# Side-chain replacements in a nanobody directed at OmpA

The target was the cell envelope biogenesis protein OmpA from Pseudomonadota.

Target sequence: MTNTGFTTCIPLARNGAAILLAAGMLLAPAAQADWYFGAKTGPMMIDVGGFDDPTNVGVLVGHEWGVVAGDIGVEAELTRTLDDGEFAGQDVKVDTQGLYAAFRTAGPVYLIGKAGVVRNEVEVGSSSGSDTGTALGAGVGFSIGIAQFELEYTRIDDDIDFLSLGLRF

Starting nanobody, numbered sequentially along the chain: QVQLVESGGGLVQAGGSLRLSCAASGSIDSIVARGWYRQAPGKQRELVATIFNDGNTDYADSVKGRFTISRDNAKNTVYLQMNSLKPEDTAVYYCRHLLFDDNKLKYYWGQGTQVTVSS

The predicted pose of the binder on its target:
């Protein structure tokens, strides 16, 4: 799992096994404090005009370790459209598969920074296109008990903005 | 890179007919929608007709029953047949395509062709 060489690991699609292992990790006990999992939801805002944006839902799994100013880690994320967008009566869907380096500052309220690579597939009616590119994200989070609530804004491949609200455990 | 060239505009008397053509050149990965827009003097650009990759069409209410959009995929060309023309149809007509180019979704516009309907 972990799986892949990281320097230029753009084709994360070969890591479908990592996605299945992420489902198993969602069942893992909290005894592995360096691992985390979560879910997020929000609009995928397509940078081309004339679209009603789809709403996506996603799952994530990551591994982090402490540094002086917080935590750094690696995070895998999958999102899929839950509530389709629209272009001129045609359904719009966005699917993403991503791998990020993540940094979160210390404290019950913290800042989030992420950079990574994301494969996105945009479907409009019967037509589609897919591309792999860089993604940059930023956000804020806060901890309540065992849960971390996160609000993030992620720029994917310079074409798509993903505004998400999520839970991380 | 995709380029769109309109043709077929001109002057026509009310009640007449005109056929616009929009030829596309360049490398196209996948087509989402091809269509026509118009802009009358002093007005905002408005959608006239769209044809989607599956052949479905959509028309503005003001042109339904009078205008027909069609395509010839072998020539990479989209047509707008305009019948029963009215003076209020006078505008610059633009073709616009939404397509995947280099795996990215992009709009492409033609330069426009003038249609003038005399009363």
């Amino acid at each position: 799992m972990t799986n892949t060489g990281f320097t230029t690991c753009i084709p994360l699609a070969r890591n479908g096994a990592a996605i299945l292992l992420a489902a198993g990790m969602l069942l893992a006990p909290a005894a592995q404090a360096d691992w985390y999992f979560g879910a997020k939801t929000g609009p995928m805002m397509i940078d081309v005009g004339g679209f009603d944006d789809p709403t996506n839902v996603g799952v994530l799994v990551g591994h982090e370790w402490g540094v002086v100013a917080g935590d750094i880690g690696v995070e895998a994320e999958l999102t899929r459209t839950l509530d389709d967008g629209e272009f001129a009566g045609q359904d719009v869907k966005v699917d993403t598969q991503g791998l990020y380096a993540a940094f979160r500052t210390a404290g019950p309220v913290y800042l989030i920074g992420k950079a990574g690579v994301v494969r996105n597939e945009v479907e409009v009616g019967s037509s589609s296109g897919s591309d792999t590119g860089t993604a940059l994200g930023a956000g804020v989070g806060f901890s309540i008990g065992i849960a971390q609530f996160e609000l993030e804004y992620t720029r994917i491949d310079d074409d798509i903005d993903f505004l998400s609200l999520g839970l991380r455990f | 890179q995709v380029q769109l060239v309109e043709s077929g505009g001109g002057l026509v008397q009310a009640g007449g007919s005109l056929r616009l053509s929009c030829a596309a050149s360049g490398s196209i990965d996948s087509i989402v929608a091809r269509g026509w827009y118009r802009q009358a003097p002093g007005k905002q650009r408005e959608l006239v007709a769209t044809i989607f990759n599956d052949g479905n069409t959509d028309y503005a209410d003001s042109v339904k029953g009078r205008f027909t959009i069609s395509r010839d995929n072998a020539k990479n060309t989209v047509y707008l047949q305009m019948n029963s023309l009215k003076p209020e149809d006078t505008a610059v007509y633009y073709c616009r395509h939404l397509l995947f180019d280099d795996n990215k979704l992009k709009y492409y516009w033609g330069q426009g062709t003038q249609v003038t309907v005399s009363s």

Every structure and binding outcome described here comes from computational prediction rather than measurement.

## 1. A33→I

In the nanobody's CDR1, A33 only grazed the target's F87. With A33→I, predicted binding was greatly weakened relative to the starting design, which remained the baseline. No reliable bound arrangement emerged, so the contacts could not be read. A branched side chain may have needed more room than this position offered.

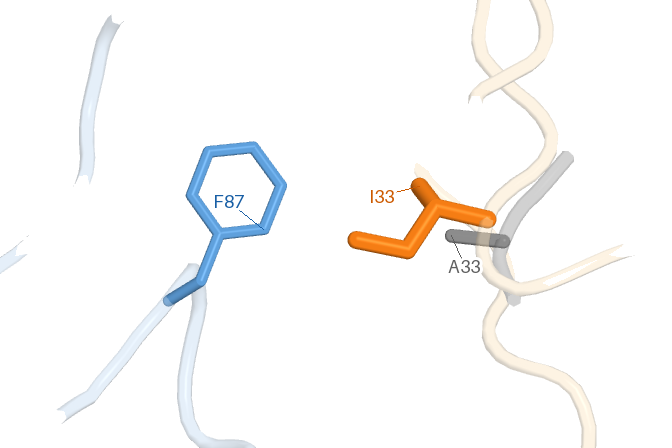
A33→I beside target F87, with the old side chain gray, the new one orange and target residues blue. The close-ups each come from a single predicted structure, whose polar contacts are dashed; the text goes by what most predictions agree on, which may be fewer bonds.

## 2. S30→R

S30 of CDR1 lay at the edge of contact with target S127 and S128. In the modelled complex, the S30→R variant bound more favorably and became the baseline. Arginine formed a hydrogen bond to the backbone of S128, while the nanobody's V32 gained contact with S127 and its I31 lost a backbone bond to that residue. Either the new bond or the local rearrangement may have helped in this setting.

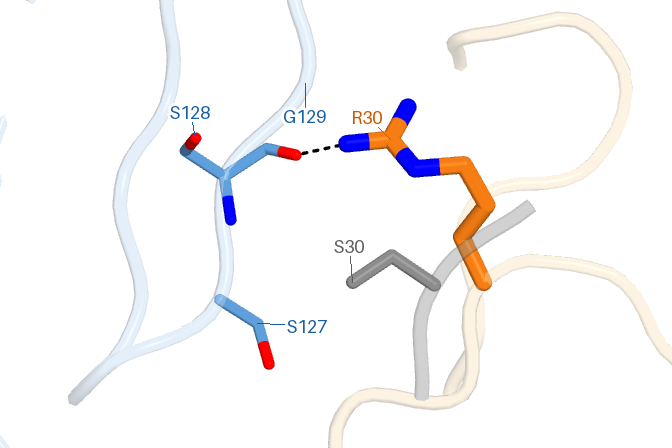
S30→R with target S127, S128 and G129.

## 3. D58→Y

D58 in CDR2 rested against target A88. Versus the baseline, D58→Y was predicted to bind better, and it was carried forward. Tyrosine kept the A88 contact, although the nanobody's Y107 lost its hold on target G49 and F87. An aromatic ring was probably a better neighbor for alanine's methyl group than a carboxylate, which is costly to shield from water.

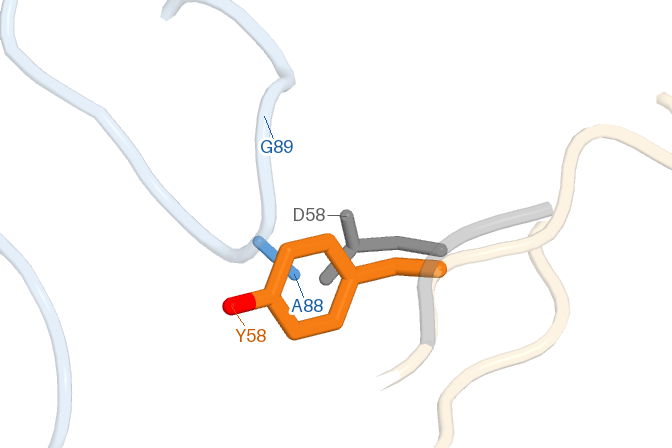
D58→Y with target A88 and G89.

## 4. Y107→D

Y107 in CDR3 packed against V48 in a target loop. Under Y107→D, predicted binding was enhanced, and this variant became the baseline. Aspartate made only marginal contact with V48 and G49, so added contacts did not explain the gain. Removing a bulky ring may have let the nanobody sit more comfortably against the loop.

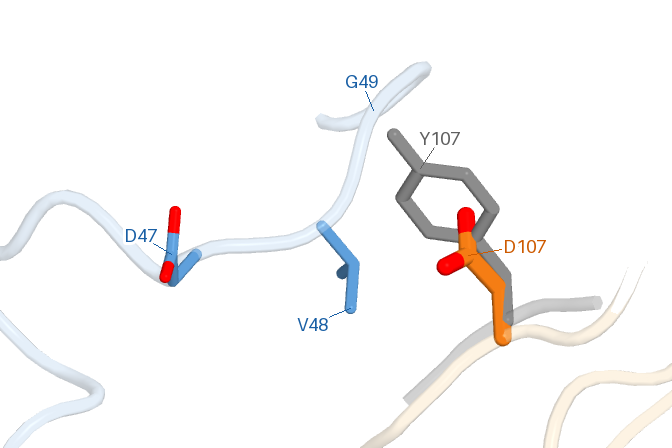
Y107→D with target D47, V48 and G49.

## 5. F52→K and D54→R

In CDR2, F52 lay against target F87, A88 and Q90, and D54 was hydrogen-bonded to target S126. With F52→K and D54→R together, predicted binding was much weaker, and neither was kept. Lysine still met A88 and Q90 and bonded to the A88 backbone, but it lost F87. Arginine only brushed S126, and the nanobody's Y58 left A88. The loss of aromatic packing or of the serine bond could have been responsible, but the paired change did not separate them.

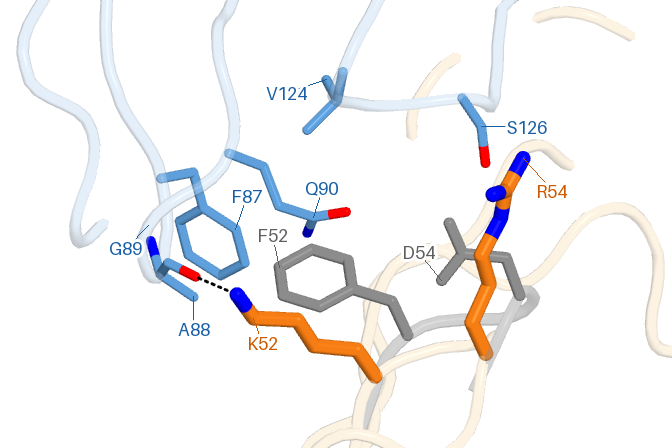
F52→K and D54→R with target F87, A88, G89, Q90, V124 and S126.

## 6. Y58→F

The nanobody's Y58 packed against target A88. In the modelled complex, the Y58→F variant bound about as favorably as the baseline, so tyrosine stayed. Phenylalanine preserved the A88 contact, and the nanobody's D107 moved against target V48. The ring appeared to be the useful part of residue 58, with little contribution from the hydroxyl.

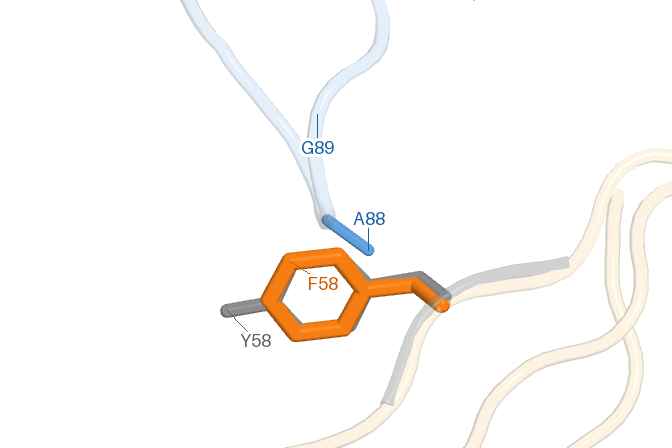
Y58→F with target A88 and G89.

## 7. N56→D

N56 of CDR2 had only a glancing contact with target Q90. Versus the baseline, N56→D was predicted to bind about equally well and was not adopted. Aspartate stayed just as peripheral to Q90. A side chain at the rim of an interface can remain hydrated, which probably made the added charge unimportant.

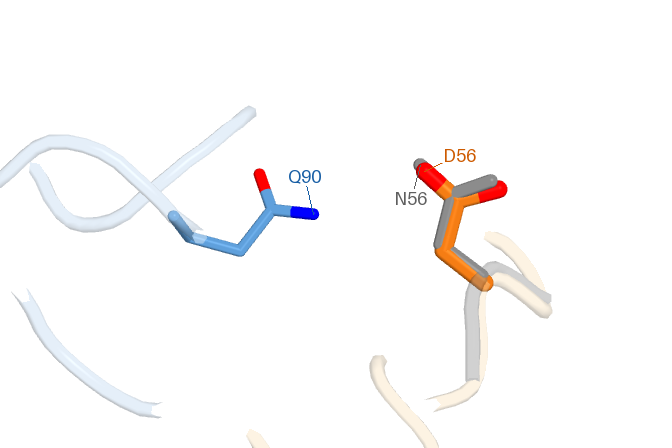
N56→D with target Q90.

## 8. R96→Q and L98→I

In CDR3, R96 was hydrogen-bonded to the backbone of target G49, while L98 packed against target V48, F51 and F87. With R96→Q and L98→I, predicted binding was enhanced, and both entered the baseline.

Glutamine retained the G49 bond, and isoleucine kept V48 and F87 while giving up F51. Elsewhere on the nanobody, framework Y37 gained a bond to the G49 backbone, T50 met F87, and D107 packed against V48. A shorter, neutral partner for G49 and a differently branched hydrophobe may have allowed a closer fit, though neither replacement could be credited alone.

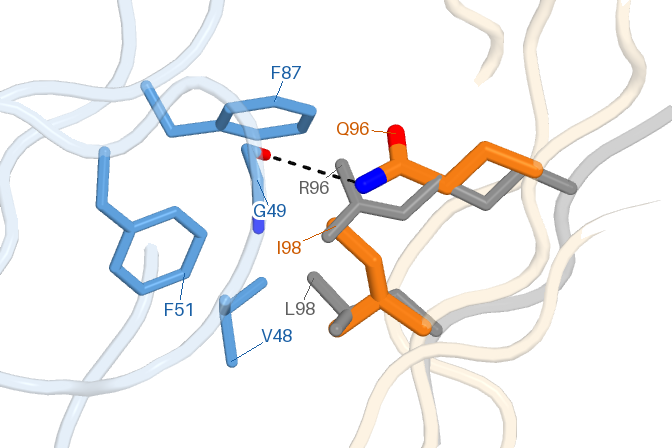
R96→Q and L98→I with target V48, G49, F51 and F87.

## 9. F100→I

F100 in CDR3 lay across S127, S128 and G129 of a target strand. With F100→I, predicted binding was weakened, and phenylalanine was retained. Isoleucine only skimmed S128 and G129, and the nanobody's D54 lost its bond to target S126. Serine and glycine leave a strand's backbone accessible, and a flat ring probably covered that surface better than a branched aliphatic group.

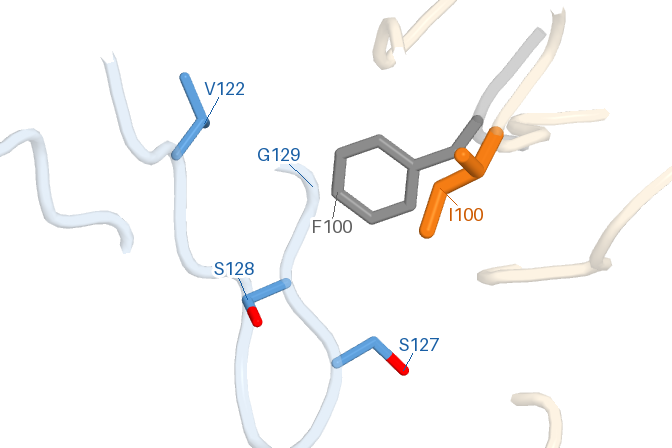
F100→I with target V122, S127, S128 and G129.

## 10. R30→K

The nanobody's R30 donated a hydrogen bond to the backbone of target S128. In the modelled complex, the R30→K variant bound about as favorably as the baseline, which was left unchanged. Lysine made the same backbone bond, suggesting that nothing here depended specifically on arginine's guanidinium group.

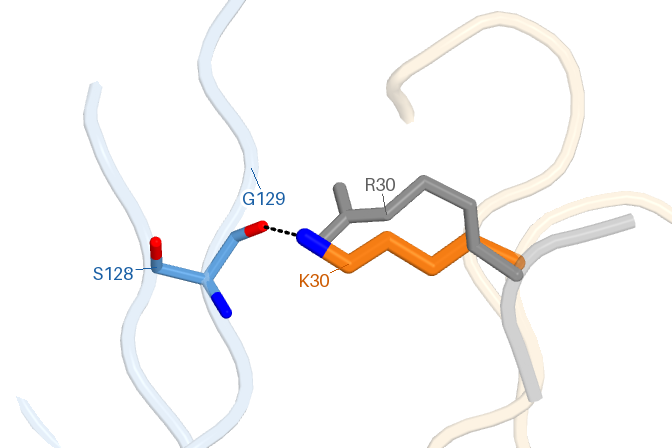
R30→K with target S128 and G129.

## 11. D107→W

In the current baseline, the nanobody's D107 touched target V48 and was hydrogen-bonded to the G49 backbone. Versus that design, D107→W was predicted to bind far worse and was discarded. Tryptophan packed against target D47 and V48, but the G49 bonds from both residue 107 and the nanobody's Q96 disappeared. The large indole probably disturbed a polar arrangement worth more than the surface it covered.

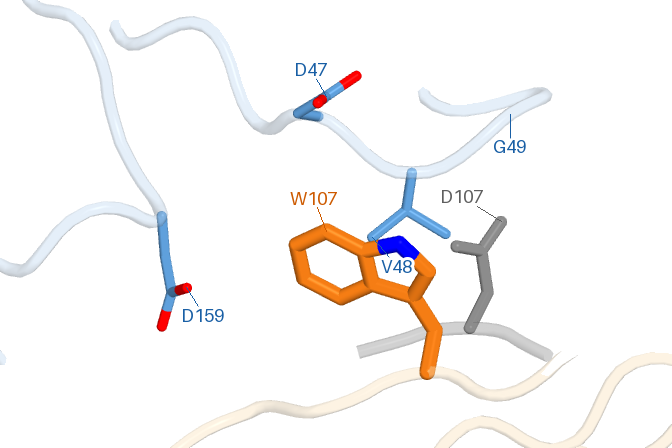
D107→W with target D47, V48, G49 and D159.

## 12. D107→F

The same aspartate, with its contacts to target V48 and G49, was next replaced by phenylalanine. Under D107→F, predicted binding was sharply diminished, and aspartate stayed. The ring reached target V48 and F51, but the same bonds to G49 were lost. The nanobody's L47 also left target A88, and its D54 lost the bond to S126. Tyrosine, tryptophan and phenylalanine had now all fared worse than aspartate, suggesting that this site suited a small polar residue.

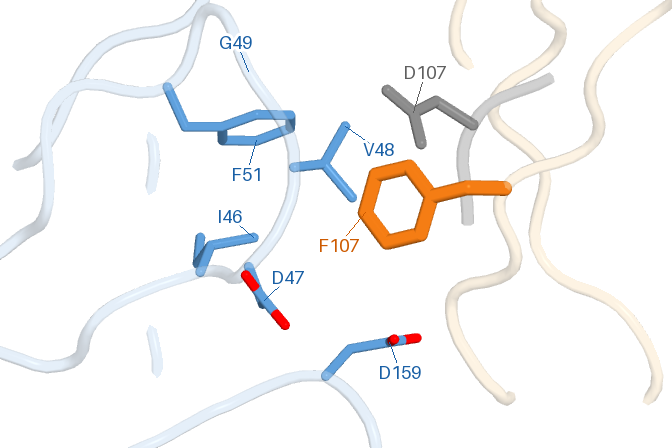
D107→F with target I46, D47, V48, G49, F51 and D159.

## 13. N103→R

N103 of CDR3 rested against target D131. With N103→R, predicted binding was essentially unchanged, and the baseline kept asparagine. Arginine added a salt bridge to D131, while the nanobody's Y37 lost its bond to target G49. These changes may have offset each other, or the ion pair may have gained little over the hydration of its separate charges.

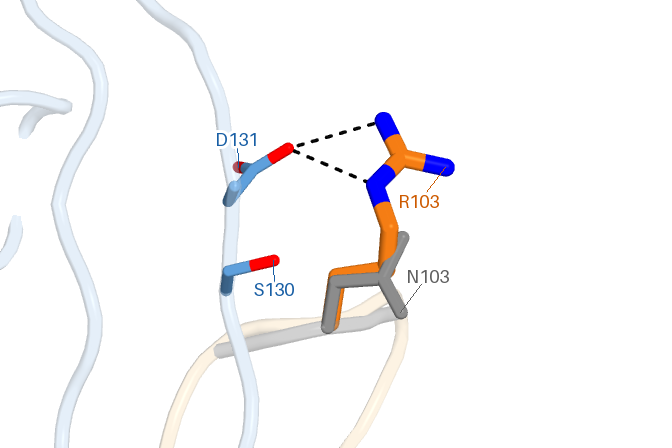
N103→R with target S130 and D131.

## 14. V32→R

V32 in CDR1 packed against target V124 and S127. In the modelled complex, the V32→R variant bound far less favorably and was set aside. Arginine kept S127 but lost V124, and the nanobody's Y37 again lost its G49 bond. That bond had been lost without penalty in the preceding variant, so the likelier cause was placing a long, charged side chain where a compact nonpolar one had met V124.

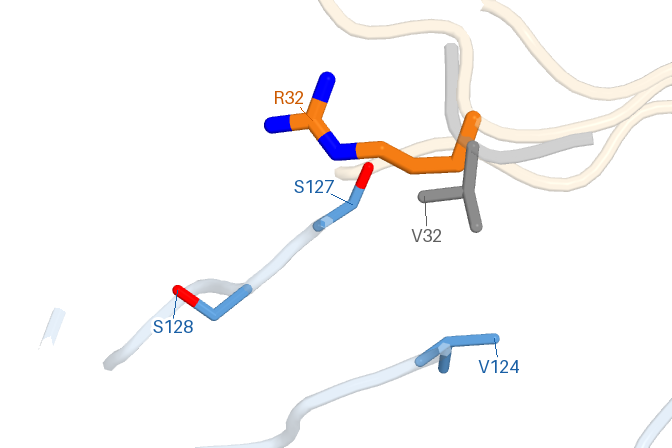
V32→R with target V124, S127 and S128.

## 15. F52→Y and L105→F

The nanobody's F52 contacted target F87, A88 and Q90, while L105 in CDR3 contacted target V48 and F51. Versus the baseline, F52→Y with L105→F was predicted to bind far worse, and both were dropped.

Tyrosine kept the old contacts and added hydrogen bonds to the F87 and A88 backbone. Residue 105, however, now lay on a different target patch, comprising V122, V124, S127 and S128, and the nanobody's V32 lost both V124 and S127. The new phenylalanine may have displaced V32 while abandoning its own site, although a cost from tyrosine could not be excluded.

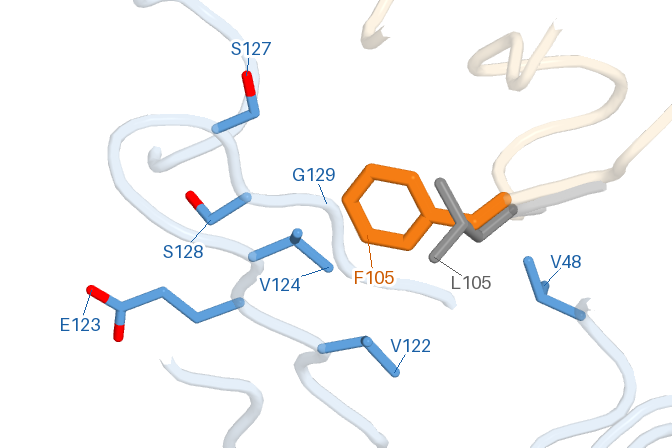
L105→F, with the old nanobody laid onto the new pose, beside target V48, V122, E123, V124, S127, S128 and G129.

## 16. A33→V

The nanobody's A33 still made only faint contact with target F87. Under A33→V, predicted binding was diminished, so alanine remained. Valine packed against F87, while the nanobody's Y37 lost its bond to target G49. Together with the earlier isoleucine result, this suggested a tight space in which extra branched bulk cost more than the closer contact returned.

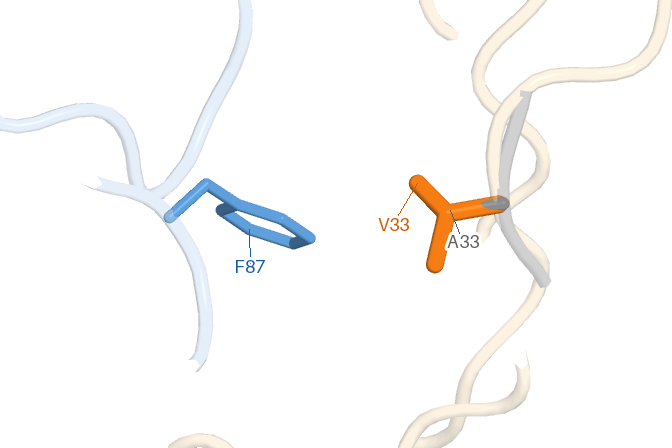
A33→V with target F87.

## 17. F52→G and Y58→W

In CDR2, F52 covered target F87, A88 and Q90, and Y58 adjoined A88. With F52→G and Y58→W, predicted binding was greatly weakened, and the baseline stood. Glycine scarcely reached A88 and Q90, and tryptophan found no stable contact. The nanobody's L47 and T50 lost A88 and F87, respectively, despite new contacts elsewhere, including a backbone bond from its V32 to target Q90. The packing around A88 appeared to have unravelled, though the share of each replacement was unknown.

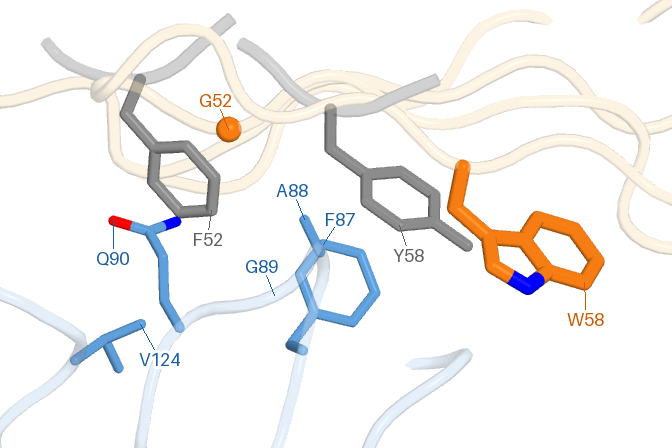
F52→G and Y58→W with target F87, A88, G89, Q90 and V124.

## 18. R30→S

R30→S restored the original serine in place of the CDR1 arginine that bonded to the backbone of target S128. In the modelled complex, this variant bound about as favorably as the baseline, and arginine was retained. Serine made no lasting target contact, so the bond appeared dispensable by this stage. The later replacements may have made the earlier benefit redundant, but the contacts did not establish this.

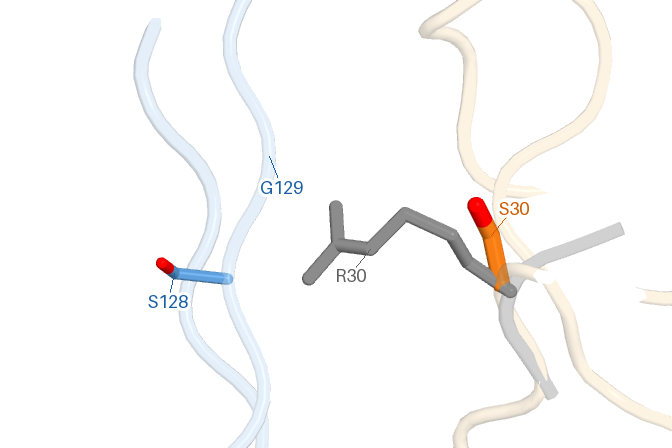
R30→S with target S128 and G129.

## The resulting design

The best design was the eighth variant, carrying S30→R, D58→Y, R96→Q, L98→I and Y107→D. It was predicted to bind far better than the starting nanobody, with a confidently modelled interface.

Final sequence: QVQLVESGGGLVQAGGSLRLSCAASGSIDRIVARGWYRQAPGKQRELVATIFNDGNTYYADSVKGRFTISRDNAKNTVYLQMNSLKPEDTAVYYCQHILFDDNKLKDYWGQGTQVTVSS

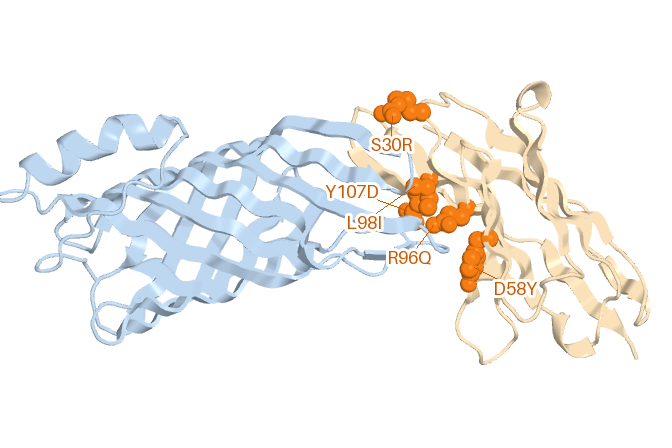
The whole final complex, with the target pale blue, the nanobody pale orange and the side chains that differ from the start as orange spheres.

## What the predictions favored

At the target's V48–F51 loop, the predictions favored polar partners for the G49 backbone, supplied by nanobody Y37, Q96 and D107, next to the aliphatic I98 and L105. Aromatic residues at nanobody position 107 were disfavored.

Around target F87, A88 and Q90, the favored nanobody surface combined F52 with tyrosine or phenylalanine at 58 and a small alanine at 33. Branched residues at 33 fared poorly. So did every variant that altered F52, although each carried a second replacement.

Along target V124–G129, the predictions favored a compact hydrophobe at nanobody position 32 and a flat ring at 100, over arginine and isoleucine respectively. Nanobody D54 bonded to target S126 and K104 paired with target D157, but neither was tested alone. Positions 30, 56 and 103 tolerated the polar alternatives tried. Overall, the predictions favored side chains sized to their sites, and disfavored added bulk that bought new contacts at the expense of existing ones.